Side-chain swaps in a minibinder against glycine cleavage system H protein

The target is bacterial glycine cleavage system H protein: MDVPENLKFTKSHEWVKSLEGGIVEIGLTDFAQSELGDIVFVNLPKAGDVLKAGTSFADVESVKAVSDIYSPLNGTVKEANQQVLDHPESINSAPYEAWLIRAQGDIPAGGLLSPAEYKALLG

The starting binder is: SEAARHRFLQEFVDKYTAAKAWVAEGRAGDAIRMYESIRRLISENAHLVSPQVIERLIRQADDVKREALQ

Backbone model:
Amino acid sequence: MDVPENLKFTKSHEWVKSLEGGIVEIGLTDFAQSELGDIVFVNLPKAGDVLKAGTSFADVESVKAVSDIYSPLNGTVKEANQQVLDHPESINSAPYEAWLIRAQGDIPAGGLLSPAEYKALLG
Amino acid sequence: SEAARHRFLQEFVDKYTAAKAWVAEGRAGDAIRMYESIRRLISENAHLVSPQVIERLIRQADDVKREALQ
């Protein structure tokens, strides 16, 4: 499984990329998409929606299952990725390019894993 | 059932992928026949998924037809 060295991760298989201005991008890891199989639909929040750390903010539907996607931060959604909404299969083909939302807020201490810690979680 | 949902969505993905490939190869007639098969598949299985998923699958199928007719 591909685990980029420039990202942080959650135990529920979301990746987090830090941008300027306290903004983060959130997406699903390569492991998550491989376990889900072919993705046919994603339901994303809208700009201004409130995020609570540890609470589901979105869901993804694949041929195998419907799964919740959990927020790593307390904050607000700045933008949902329209290209992923229109082409949810991009989560399968390029998971680390297919950001789901951009958000701004506070990530609780100990809420993120380093790439090494995430690799260890995967076993 | 979960198994029925899986079979439905897997068949959709397989047919959609084939139809897109035929559009790219210039095989419009084949792509349109597959589009019709996909629409029947969706109609027969619409109860297995949410209305939002159905709307998405229909949009994808209709895009294939539009592309094939170009």

All structures and binding effects here are model predictions, and experiments might show something different.

Q: Would you expect R5W, in the binder's first helix, to destabilise the complex?

A: Yes, it is predicted to be greatly destabilised. R5 forms a salt bridge with target E61 and hydrogen bonds to the backbone of target S62 and V63. Tryptophan has neither the charge nor the multiple donors, which may be why the mutant cannot be placed reliably. The starting binder remains the template, the best design so far, on which each mutant is built.

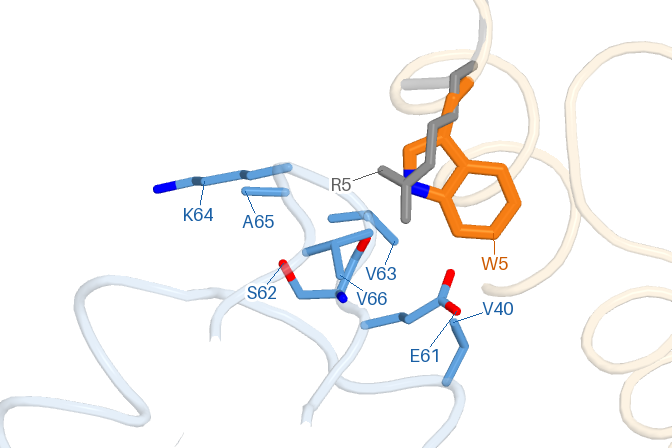
R5W overlaid on the template's pose, with the old side chain gray, the new one orange, and target residues, including E61, S62 and V63, blue. These views use one predicted model apiece and draw its polar contacts as dashes; some don't hold up in repeat predictions, and the text doesn't count them.

Q: Is this binder improved by R56K, in its third helix?

A: It appears not; predicted binding hardly changes. Like arginine, lysine lies against target F41 and D86 and hydrogen bonds to the D86 backbone, and it also reaches target P88. One long, positive side chain seems to stand in for the other. The template keeps R56.

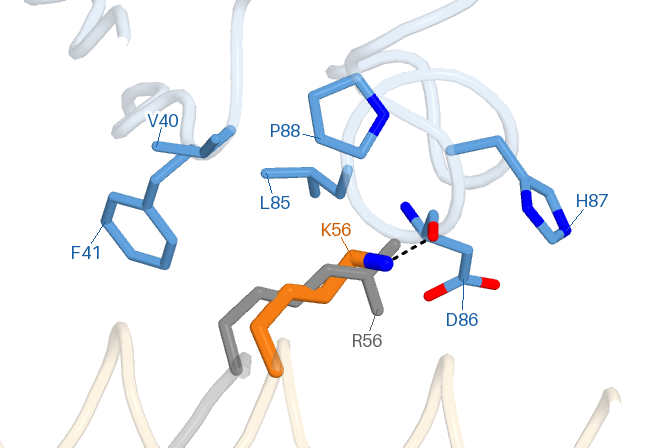
R56K beside target F41, D86 and P88.

Q: Is L9F, in the binder's first helix, positive, negative or null for affinity?

A: Negative, by prediction. L9 nestles against target V40 and V63, whereas the mutant has no dependable binding position. Phenylalanine is also hydrophobic, so the trouble is probably its larger, rigid shape.

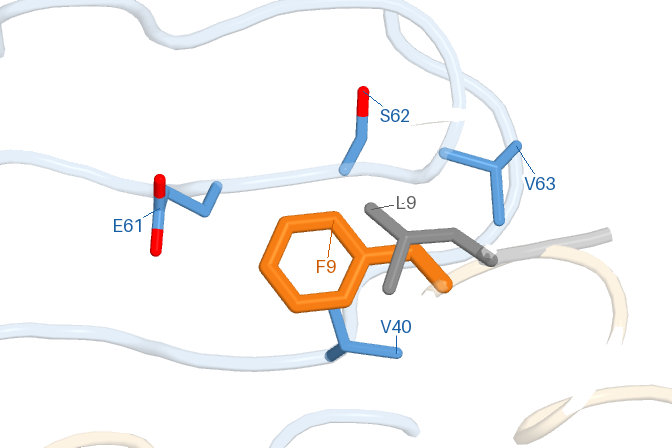
L9F beside target V40 and V63.

Q: Could L9I give the binder a tighter hold on the target?

A: No, the modelled hold is much looser, and where the mutant sits is uncertain. Isoleucine matches leucine in size but branches closer to the backbone, which may spoil the fit against target V40 and V63.

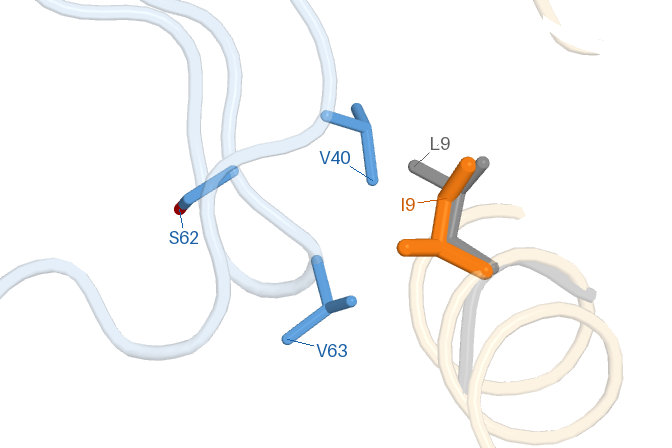
L9I overlaid on the template's pose, near target V40 and V63.

Q: Is the S50R mutant, changed in a binder loop, worth synthesizing for tighter binding?

A: Yes, it is predicted to bind far better. Serine only grazes target E61, while arginine forms salt bridges with both D59 and E61 of the target. Its length and positive charge appear well matched to this acidic pair. S50R joins the template.

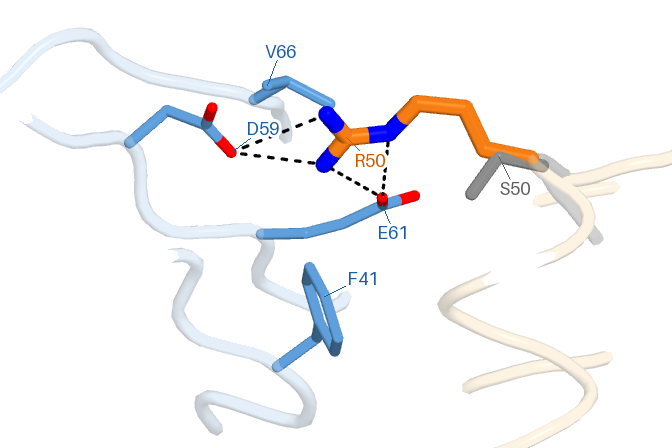
S50R beside target D59 and E61.

Q: Should the Q10M mutant, changed in the first helix, bind worse than the template?

A: Yes, it is expected to bind far worse. Q10 brushes target D38 and V63, while methionine settles against V63 alone. Losing a polar group near the aspartate may matter, but such light contacts do not explain so large a drop.

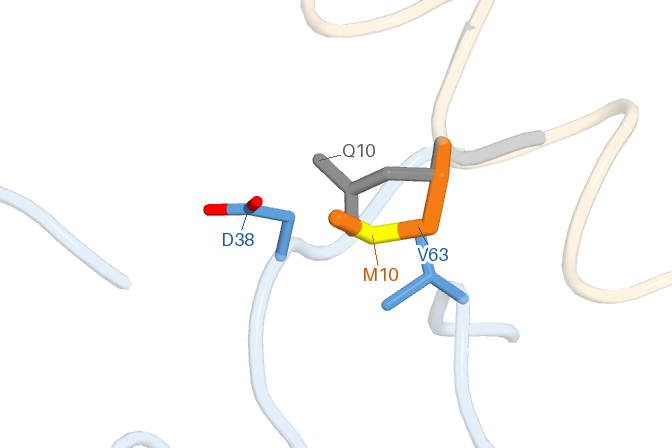
Q10M beside target D38 and V63.

Q: Would you expect F12W, in the binder's first helix, to destabilise the complex?

A: No, it is predicted to be greatly stabilised. F12 makes no lasting contact, but the larger tryptophan reaches target V40. Elsewhere, binder Y16 and Q60 gain hydrogen bonds to target E89, and binder R56 meets target P88. The bigger ring may fill a gap and help seat both helices. F12W joins S50R in the template.

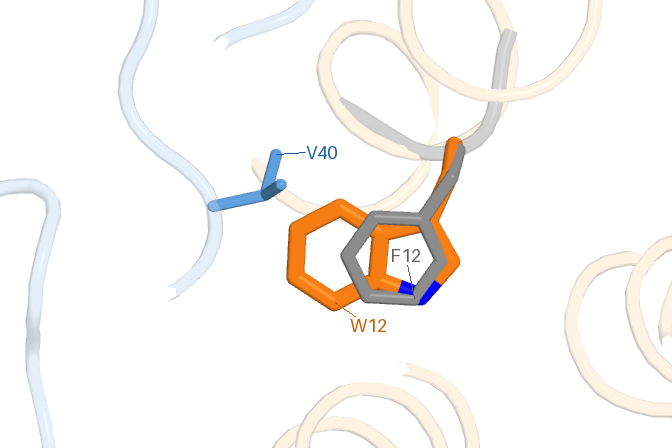
F12W beside target V40.

Q: Is this binder improved by H6M in the first helix together with Q52N in the third?

A: It appears not; computed binding worsens. Methionine still rests on target V63 but cannot supply histidine's hydrogen bond to that residue's backbone. Asparagine keeps glutamine's contact with target F41. Binder R5 also stops packing against target E61, and binder R56 loses its packing and backbone hydrogen bond with target D86. Neither swap can be blamed individually.

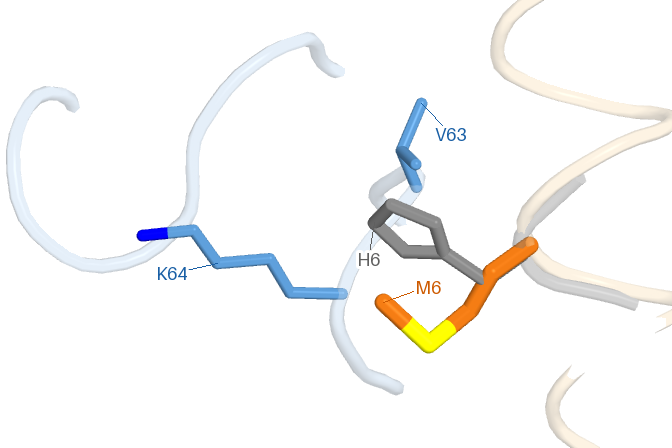
H6M beside target V63 and K64.

Q: Is R56Y, in the binder's third helix, positive, negative or null for affinity?

A: Strongly negative, by prediction. In this template, R56 has a salt bridge with target D86 and hydrogen bonds to the target backbone at L85 and D86. Tyrosine loses the bridge and the L85 bond, though it adds target V40 to its contacts with F41 and P88. Binder V53 and Q60 gain contacts, but Y16 and Q60 both lose their hydrogen bonds to target E89, suggesting that the ring disturbs its neighbours.

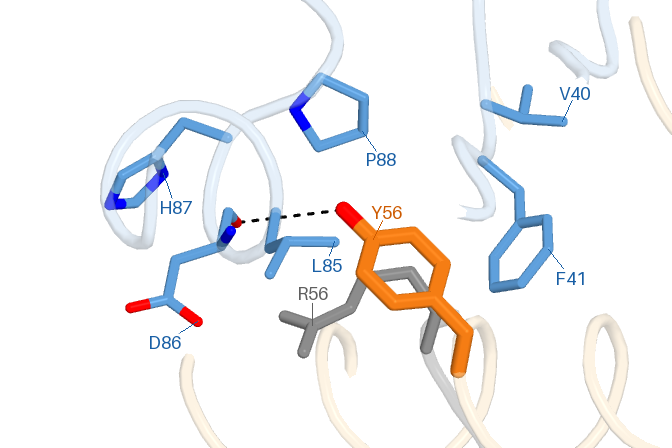
R56Y among target V40, F41, L85, D86 and P88.

Q: Could R50Q, in the loop, give the binder a tighter hold?

A: No, a looser hold is predicted. The salt bridges with target D59 and E61 vanish, and glutamine finds no stable partner. Together with the earlier serine, this suggests that polarity alone is insufficient and that charge and reach matter. The template keeps R50.

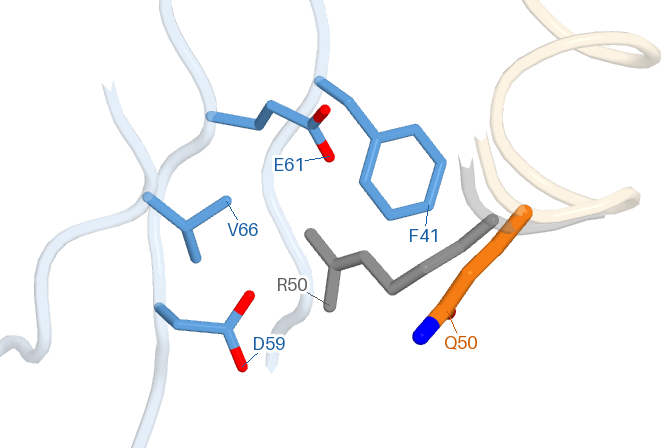
R50Q beside target D59 and E61.

Q: Is the L9E mutant worth synthesizing for tighter binding?

A: No, it is expected to bind far worse. Leucine's packing against target V40 and V63 gives way to an uncertain arrangement. Burying a carboxylate against two valines is probably costly, and nearby target E61 may repel it.

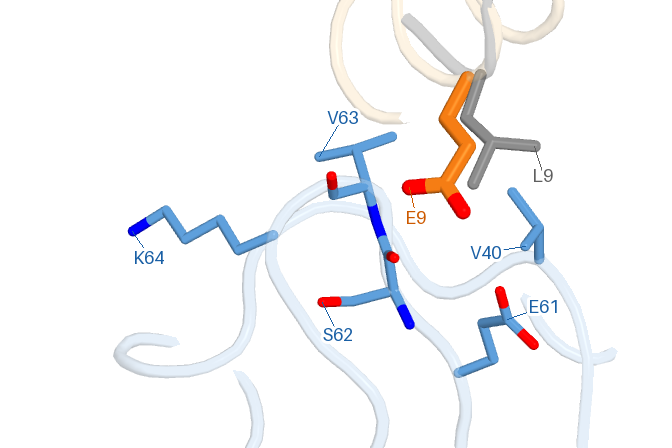
L9E overlaid on the template's pose, near target V40, E61 and V63.

Q: Should L9F bind worse than the template, now that both carry W12 and R50?

A: Yes, far worse in the prediction. Leucine still contacts target V40 and V63, and phenylalanine again leaves the binder without a reliable position. The gains elsewhere apparently do not make room for a ring here.

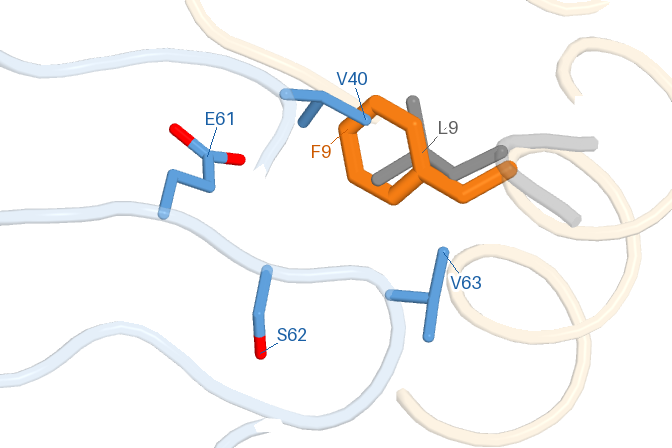
L9F with target V40, E61, S62 and V63.

Q: Would you expect L57Y, in the binder's third helix, to destabilise the complex?

A: Yes, severe destabilisation is predicted. L57 only skims target V40, yet the mutant has no convincing docked arrangement. The larger, more polar tyrosine might crowd the interface or upset the binder's own packing; the contacts do not settle the cause.

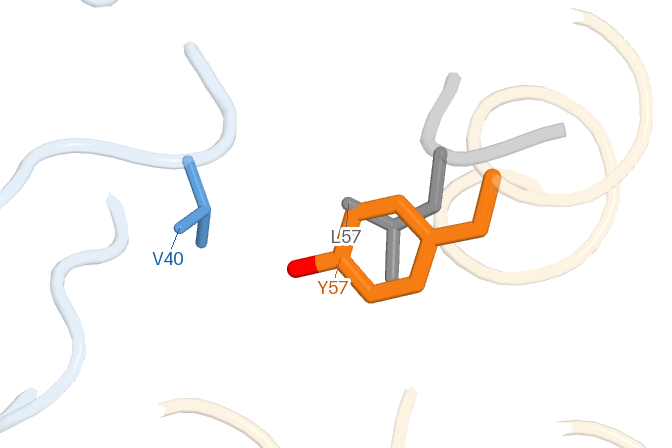
L57Y beside target V40.

Q: Is this binder improved by Q10F, in its first helix?

A: It appears not; modelled binding worsens sharply. Phenylalanine keeps glutamine's faint contact with target V63 and loses the one with target D38. As with methionine, a nonpolar replacement fares poorly, for reasons the contacts leave unclear.

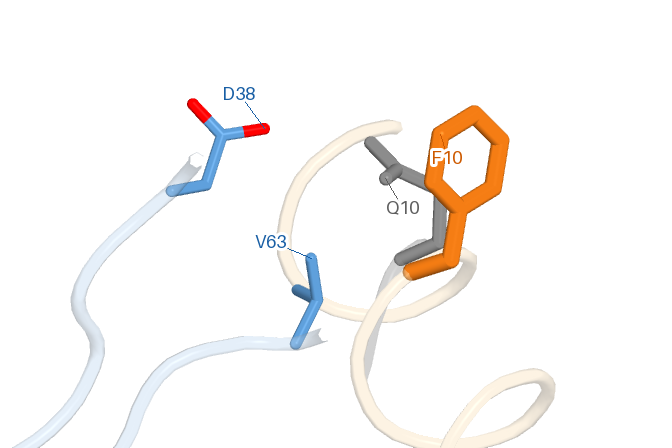
Q10F beside target D38 and V63.

Q: Is R56G combined with E67K, both in the binder's third helix, positive, negative or null for affinity?

A: Positive, by prediction. Glycine gives up arginine's contacts with target L85, D86 and P88 and only brushes target F41. E67 has no regular partner, while lysine lightly meets target H87. Binder K20 gains a salt bridge with target E89, binder Y16 packs against E89 too, and binder V53 reaches target E61. Against this, binder Q60 loses its bond to E89 and binder R5 its packing on E61.

Removing bulk may let the helices resettle, and reversing the charge at 67 may suit an acidic target, but neither swap is tested alone. Both enter the template.

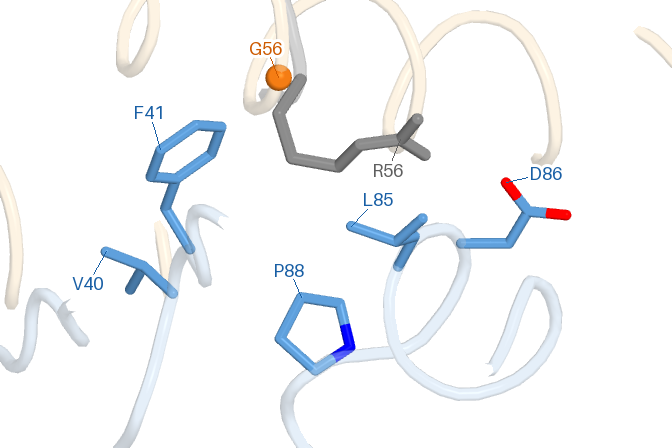
R56G among target F41, L85, D86 and P88.

Q: Could R5F, in the first helix, give the binder a tighter hold?

A: No, the computed hold is much looser. R5 now bonds to the target backbone at S62, V63 and A65, besides its salt bridge with target E61. Phenylalanine lies against target E61, K64 and A65 but makes none of those polar links. As with tryptophan, an aromatic surface seems a poor substitute for them.

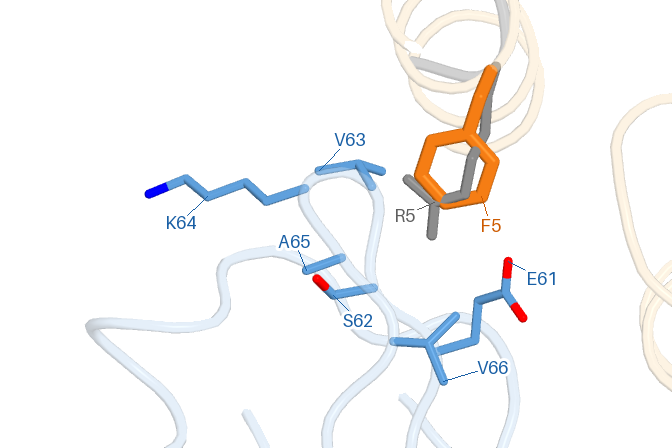
R5F beside target residues E61 through V66.

Q: Is the mutant with Q10F in the first helix and R59Y in the third worth synthesizing for tighter binding?

A: No, it is predicted to bind worse. Binder position 10 again loses touch with target D38. Binder R59 only grazes target F41, whereas tyrosine rests on target D86, and binder Q60 comes away from target P88. Q10F is a plausible culprit given its earlier result, but the effect of R59Y alone is unknown.

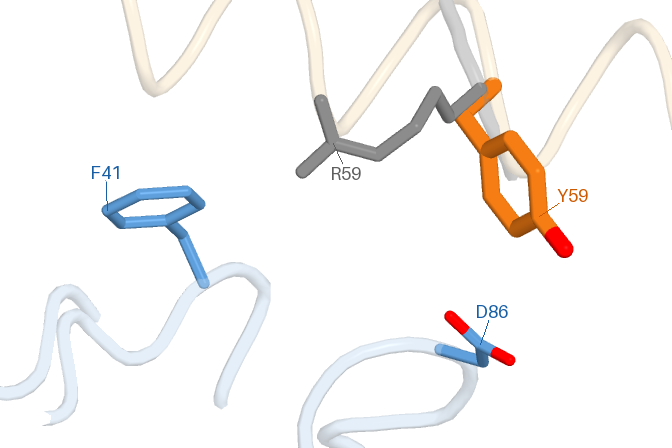
R59Y beside target F41 and D86.

The best design overall carries F12W, S50R, R56G and E67K. It is predicted to bind far better than the start, with a confidently modelled interface.

Its sequence is: SEAARHRFLQEWVDKYTAAKAWVAEGRAGDAIRMYESIRRLISENAHLVRPQVIEGLIRQADDVKRKALQ

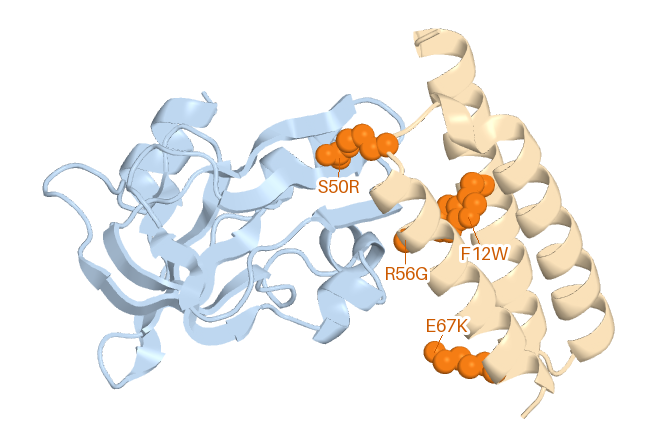
The final complex, with the target pale blue, the binder pale orange, and side chains that differ from the start as orange spheres.

The predictions favor a binder that meets this target's acidic residues with long, positive side chains: R5 for target E61 and the neighbouring backbone, R50 for target D59 and E61, and K20, alongside Y16, for target E89. They also favor closely fitted hydrophobic groups, with leucine at 9 against target V40 and V63 and tryptophan at 12 against V40. Binder H6, V13, Q52, V53, L57 and Q60 complete the interface.

At binder position 56, lysine serves about as well as arginine, and glycine is favored when paired with K67. The swaps to avoid are aromatics at 5, phenylalanine, isoleucine or glutamate at 9, methionine or phenylalanine at 10, neutral polar residues at 50, and tyrosine at 56 or 57.